# A minibinder against a Halomonas cobalamin biosynthesis protein

The binder covered a mixed surface on the bifunctional adenosylcobalamin biosynthesis protein from Halomonas: a largely hydrophobic patch formed by helices, a glycine-rich loop, and a neighbouring stretch of acidic and basic residues.

Target sequence: MIAFVSGGARSGKSAVAEALARAWRAPGPGGLVYLATARVADDEMAARVARHRRERGEDWVTLEAPLDLAGALAGVEAGSSVLLDCLTLWASQVLFEAGLAEADGEARLQRLVETARRRDIALVVVSNDLNEDLPPRDRLVWRYLAFLQGLHRQLARQADRVIEVVAGQPIDWKGERP

Starting binder sequence: MKTSFEKYYAEVVFLSYKELAKLAKELKKKAKSGDPEAKTQLEVVEFLMFIMEGDDDFEKDYQ

Predicted complex (target, then binder):
């Protein structure tokens, strides 16, 4: 099962996505996995990661995946649920840190989805809808926004559930609530 | 070939929001003084801050 959950800042998208990942975890030895795309480089970031871990509960395992999303699933057991929150930082790292082309980023996301399906892993991908609030400033920021929108369209095509969260309210665009 | 935007992005992408906010204040002063490199660096910092502000938990993390 693949879900794409989107929303604006402070929309409640993370809480909706977390609840879905918990509901999709199969009985058995599988677990809850959080894919962290941010690298922990200093004490403030480490404190943020630790606080988010406590808020999510002790049953989550955090795996770092700044670029290689599918590779991070290598040790994840079948029946696990994986939460990627959020795609926006990862997309910027693809373009501006790794210097990869948009097609390479799209292929990496495709491999994540394919790997999750092949290995019987539930995947919930969260992304922020930046288009609402960000006027264009620089050609590279325009390139990033176009790239992010392309990734959102790709997820909307591939996911079994597509959910937009507006002011805490989930709106189903694809797939029905079980 | 990396642009000035991309080079600076790689230098600062690991910084906390608090550190980025401090840089933005300094870079705004330099950019107003006509420093073209500071303008590019400010765009990187403001871009990263905007991404972080999109997080549902942003106020909890940086208040």
């Amino acid at each position: 099962m693949i879900a794409f959950v989107s929303g604006g800042a402070r929309s409640g998208k993370s809480a909706v996505a977390e609840a879905l990942a918990r509901a999709w975890r199969a009985p058995g030895p599988g677990g809850l996995v959080y894919l962290a795309t941010a690298r922990v480089a200093d004490d403030e970031m480490a404190a943020r990661v630790a606080r988010h871990r406590r808020e999510r509960g002790e049953d989550w395992v955090t795996l770092e995946a700044p670029l290689d999303l599918a590779g991070a699933l290598a040790g994840v057991e079948a029946g696990s649920s994986v939460l990627l929150d959020c795609l926006t930082l990862w997309a910027s790292q693809v373009l501006f840190e790794a210097g990869l082309a948009e097609a390479d980023g799209e292929a990496r996301l495709q491999r994540l989805v394919e790997t999750a399906r092949r290995r019987d892993i539930a995947l919930v991908v969260v992304s922020n809808d930046l288009n609402e609030d960000l006027p264009p400033r620089d050609r590279l920021v325009w390139r990033y926004l176009a790239f992010l929108q392309g990734l959102h369209r790709q997820l909307a095509r591939q996911a079994d559930r597509v959910i937009e969260v507006v002011a805490g309210q989930p709106i189903d665009w694809k797939g029905e609530r079980p | 070939m990396k642009t000035s935007f991309e080079k600076y992005y790689a230098e600062v992408v690991f910084l906390s929001y608090k550190e980025l906010a401090k840089l933005a204040k300094e870079l705004k002063k330099k950019a107003k003084s006509g420093d073209p490199e500071a303008k590019t660096q400010l765009e990187v910092v403001e871009f990263l801050m905007f991404i972080m502000e999109g997080d549902d938990d942003f106020e909890k993390d940086y208040q």

The 63-residue binder had four helices. Each round applied edits to the parent, meaning the best design up to that point. All structures and effects on binding were computed rather than measured.

## The charged margins

In round 1, E59D and D61Y in helix 4 were predicted to leave binding about unchanged, and the parent was kept. Binder D59 gained a salt bridge to target R10, while Y61 gave up the aspartate's salt bridges to target R48 and R51 and its hydrogen bond to H52.

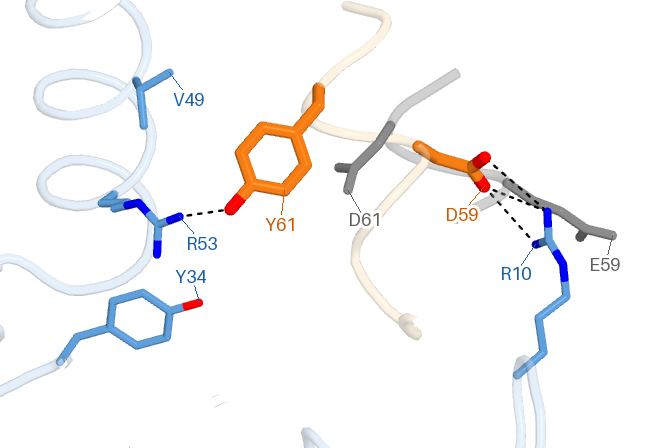
E59D and D61Y with target R10, Y34, V49 and R53, the old binder overlaid on the new pose (old side chains gray, new orange, target blue). Throughout, dashed lines are the polar contacts of just the one model drawn; a bond that most other predictions lack is treated as absent in the text.

Round 2 combined F47Y, D55Y and D61E and was predicted to impair binding severely. No reliable pose emerged. In the parent, helix 3 residue F47 lay against target S92, F96, V141 and Y144, and loop residue D55 paired with target R48, so a buried hydroxyl or a lost charge may have contributed.

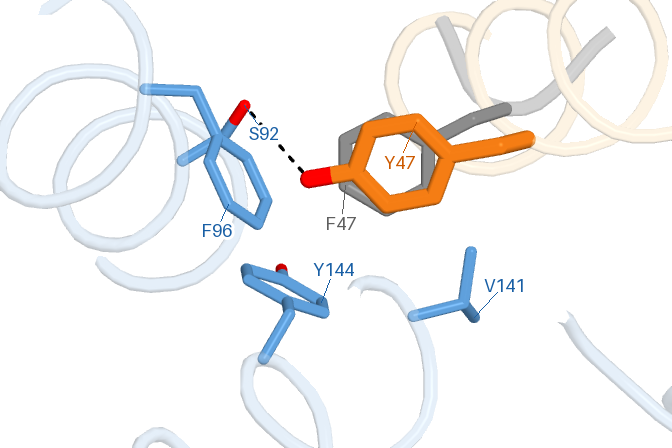
F47Y with target S92, F96, V141 and Y144.

E19K and K60L, in round 3, were predicted to improve binding greatly and were carried forward. In helix 2, binder E19 had sat near the like-charged target D42, whereas K19 rested against it. Binder position 60 made only glancing contact before and after. Relief of repulsion was a plausible cause, although neither edit was tested alone.

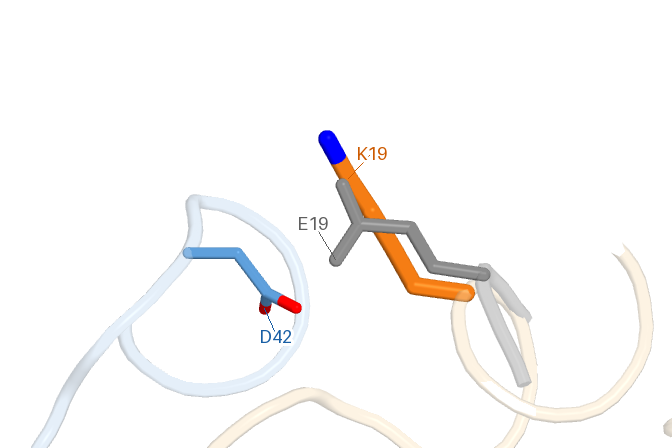
E19K beside target D42.

Round 4 introduced L15M, D61Y and Q63N, which were predicted to impair binding. Binder D61 had no stable contact in this parent, while Y61 reached target R48 and H52; binder positions 15 and 63 stayed peripheral. Hydrogen bonds lost elsewhere, from binder Y9 and S16 to target Q93 and D42 respectively, may have outweighed that gain.

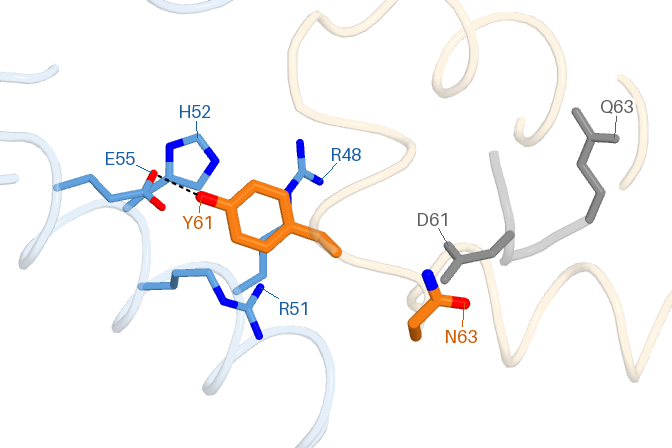
D61Y and Q63N with target R48, R51, H52 and E55, the old binder overlaid on the new pose.

## The hydrophobic patch and the binder's tail

For Y9F and D55S in round 5, binding was predicted to be strongly impaired. In helix 1, binder F9 still touched target S92 and F96 but lacked the tyrosine's hydrogen bonds to S92 and Q93. Binder S55 lost the salt bridge to target R48 and a hydrogen bond to N128. The two effects could not be separated.

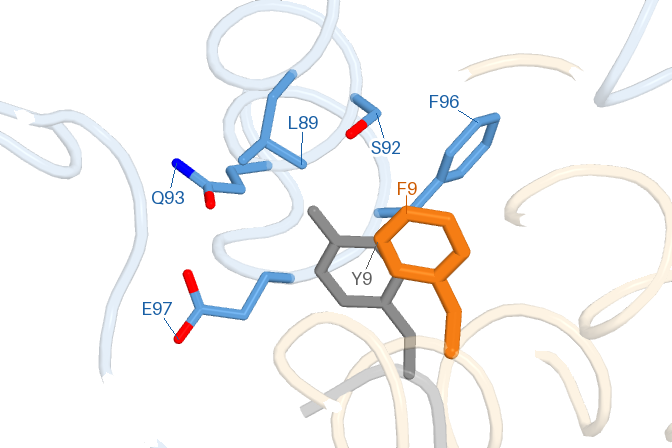
Y9F with target L89, S92, Q93, F96 and E97.

Round 6 brought F14G, E43A and F50W, which were predicted to improve binding and gave the next parent. In helix 3, binder W50 kept the phenylalanine's contacts with target L130 and L145 and added L134, V141 and Y144, suggesting that the larger ring covered the patch more fully. E43A removed a negative charge beside target D138, and binder loop residue G14 formed a main-chain hydrogen bond with target A41. Any of these could have helped.

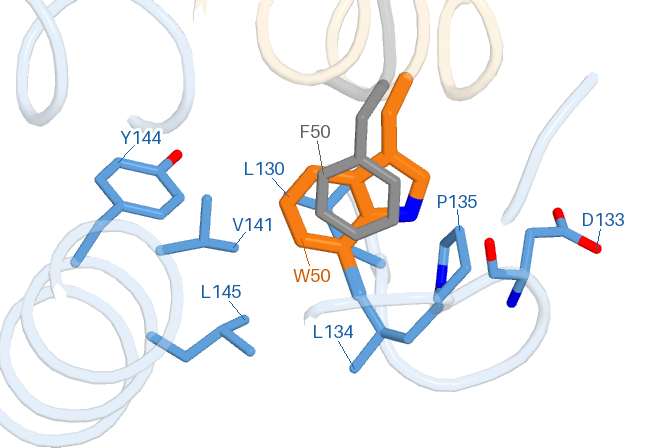
F50W with target L130, L134, V141, Y144 and L145.

In round 7, D61Y and Q63N had no appreciable predicted effect on binding and were not retained. Neither original residue held a stable contact, and afterwards binder Y61 merely grazed target H52.

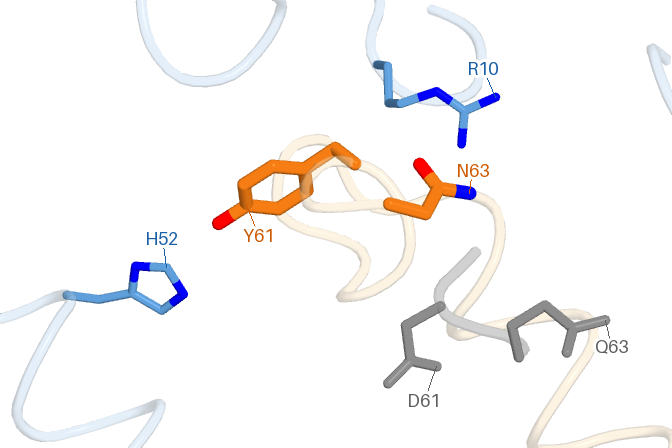
D61Y and Q63N with target R10 and H52, the old binder overlaid on the new pose.

Together, E6D, Y9E, D55E and E59Q were predicted to impair binding greatly in round 8. The complex could not be placed with confidence, leaving the new contacts unknown. Binder E6 and Y9 had both leaned on target F96, and a glutamate at position 9 may have been poorly suited to the neighbourhood of target E97.

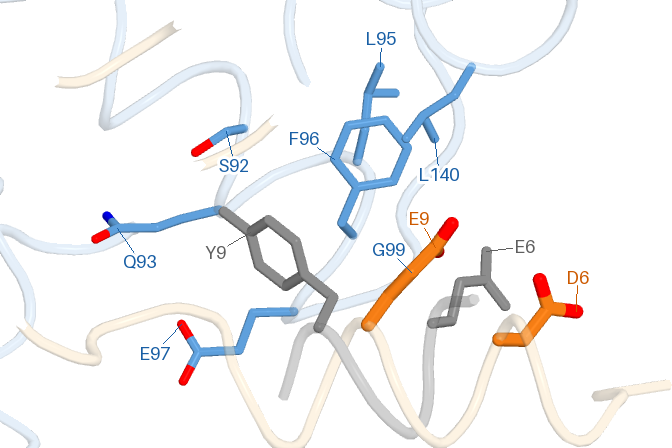
Y9E and E6D with target S92, Q93, F96 and E97.

Round 9, comprising A10S, K18R and D61Y, left predicted binding much the same, so the parent stood. Binder R18 stayed against target E44 without the lysine's salt bridge. At two previously unengaged binder positions, S10 brushed target F96 and E97, and Y61 met target R48.

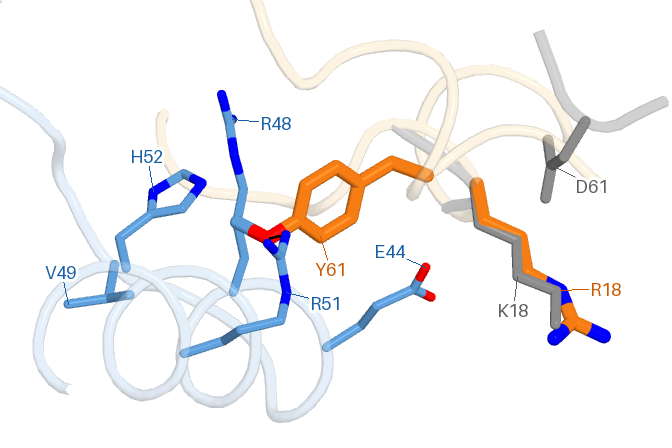
D61Y and K18R with target E44, R48, R51 and H52, the old binder overlaid on the new pose.

## Around the glycine-rich loop

W50F and D56A were predicted to impair binding in round 10. Binder D56 had hydrogen-bonded to the target backbone from R10 to S14 and paired with K13, much as a phosphate sits in such a loop. Alanine only touched target K13. The smaller binder F50 also lost target L134, V141, Y144 and L145 while gaining P135 and P136, so either edit could have been responsible.

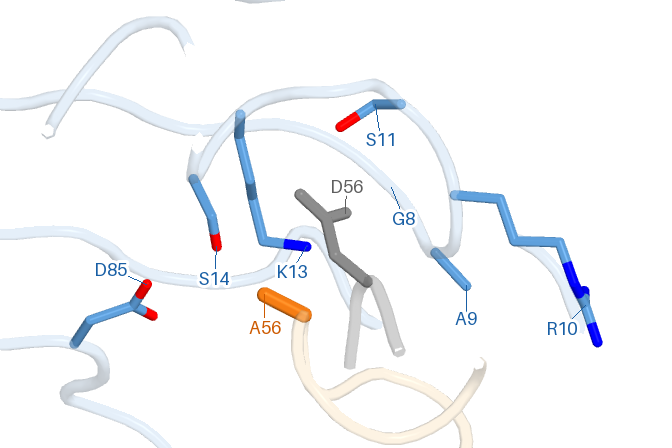
D56A with target R10, S11, K13, S14 and D85.

In round 11, K2R, L15Y and D55S were predicted to be roughly neutral for binding and were dropped. Binder position 2 still only skimmed target E97, and binder Y15 kept target A41 but not D42. D55S again removed the bonds to target R48 and N128, which suggested that they were dispensable in this setting.

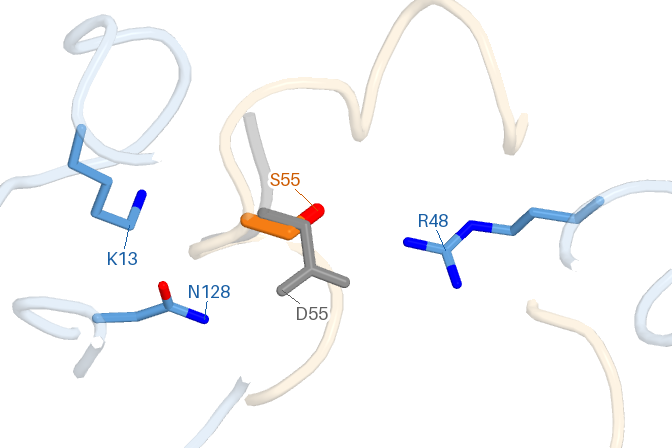
D55S with target K13, R48 and N128.

## The surface beneath binder helices 1 and 3

Round 12 joined Y9E, I51K and F58A, a set predicted to impair binding. Binder E9 exchanged the tyrosine's packing and hydrogen bonds for a like charge near target E97. Binder K51 kept the isoleucine's contact with target T88 and hydrogen-bonded to S92, but brought a charge into largely nonpolar surroundings. Binder A58 lost a backbone hydrogen bond to target R10.

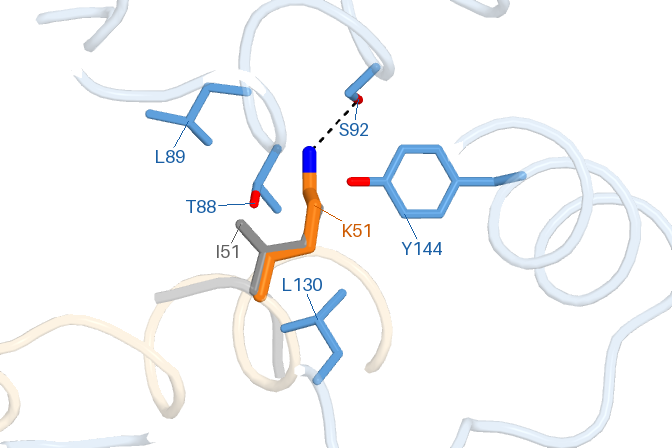
I51K with target T88, L89, S92, L130 and Y144.

With Y9E, I51V and F58Y, round 13 was predicted to impair binding sharply. Binder E9 touched target F96 and bonded to the backbone of E97 but lost S92 and Q93. Binder V51 contacted target L89 and Y144 as well as T88, while binder Y58 lost the bond to target R10. The contacts did not explain why the penalty exceeded that of round 12.

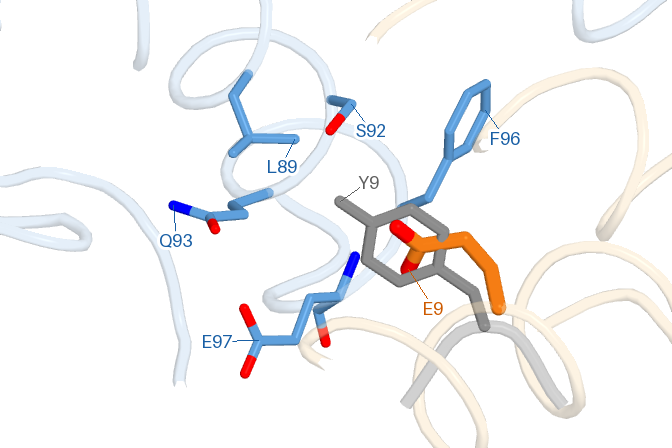
Y9E with target L89, S92, Q93, F96 and E97.

Y9F, V13L, L15M and F47L, in round 14, were predicted to improve binding and passed into the parent. Binder F9 preserved the ring's contacts with target S92, Q93, F96 and E97 without hydrogen bonds, so the hydroxyl appeared unnecessary here, despite round 5. Binder L13 settled against target R39, Q93 and E97, which the shorter valine had hardly reached. Binder L47 kept target F96, V141 and Y144 but lost S92, and binder M15 sat more loosely than leucine on target A41 and D42. No single edit could be credited.

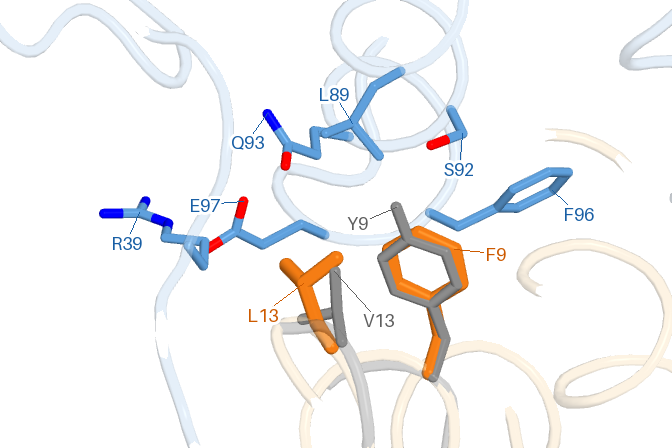
Y9F and V13L with target R39, S92, Q93, F96 and E97.

In round 15, I51T and D57S were predicted to impair binding. The smaller, more polar binder T51 remained on target T88 and L89 but lost Y144 and a backbone hydrogen bond to N128. Binder S57 kept the hydrogen bond to target H52 but not the salt bridge to R48. Both losses may have mattered.

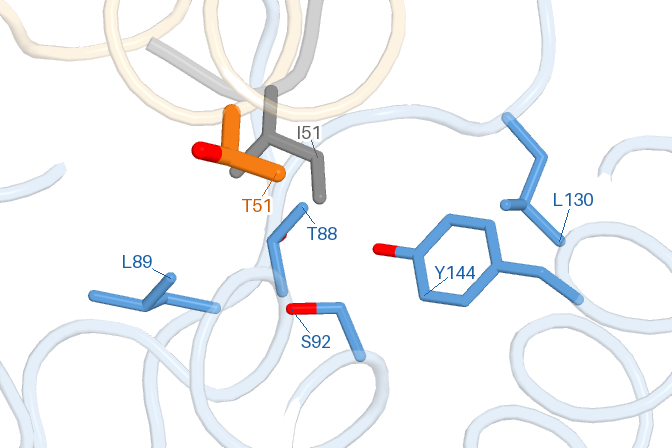
I51T with target T88, L89, S92, L130 and Y144.

## The binder's acidic loop

Round 16 made F5L, A43S, D55G and D56G, which were predicted to impair binding severely. The pose shifted, and the glycines lost the salt bridges to target R48 and K13 and the hydrogen bonds to the backbone from S11 to S14. Added flexibility may have compounded this. Binder L5 also lost target F96, while binder S43 gained a hydrogen bond to target D138.

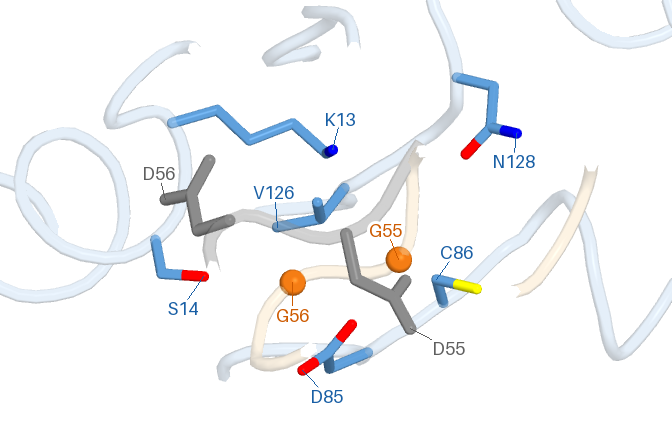
D55G and D56G with target K13, S14, D85 and N128, the old binder overlaid on the new pose.

L13D, D56S and E59W were predicted to impair binding in round 17. Binder S56 only grazed the loop that aspartate had gripped, and binder D13 lost target R39 and placed a negative charge near E97. Binder W59, replacing an unengaged glutamate, lay against target A38, M45 and L89, apparently without compensating.

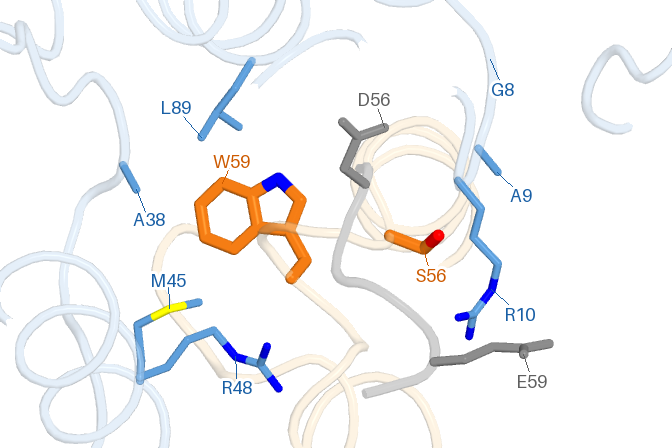
D56S and E59W with target A9, R10, A38, M45, R48 and L89.

## The whole interface

The best design came from round 14 and was predicted to bind far better than the start. It carried Y9F, V13L, F14G, L15M, E19K, E43A, F47L, F50W and K60L.

Final binder sequence: MKTSFEKYFAEVLGMSYKKLAKLAKELKKKAKSGDPEAKTQLAVVELLMWIMEGDDDFELDYQ

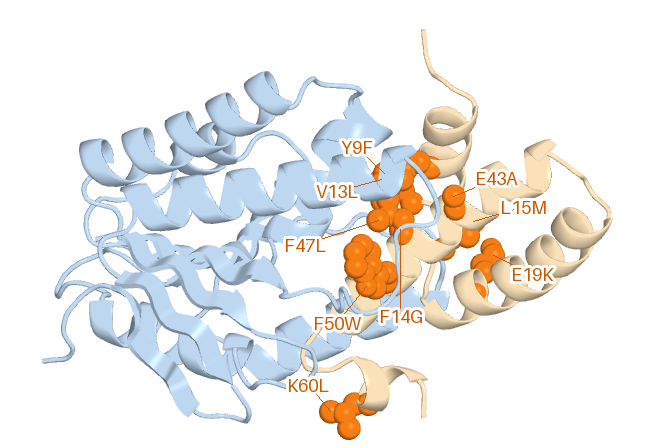
The final complex, with the target pale blue, the binder pale orange and side chains that differ from the start as orange spheres.

Because edits always came in groups, the preferences at individual positions remained inferences. The predictions favored nonpolar coverage of the hydrophobic patch: aromatic rings at binder positions 5 and 9 against target F96, leucine or phenylalanine at 47 against target V141 and Y144, tryptophan at 50 against target L130 and L145, and isoleucine at 51 against target T88 and L89. Binder L13 and G14 extended the contact towards target R39 and A41.

They also favored aspartate at binder position 56, held by the target's glycine-rich loop and K13; every design that replaced it fared worse. Binder D55 and D57 complemented target R48, although serine at 55 was tolerated in one setting, and tyrosine at 61 never accompanied an improvement. The features to avoid, according to the predictions, were acidic side chains facing target D42, E97 or D138, and polar or charged replacements at binder positions 47 and 51.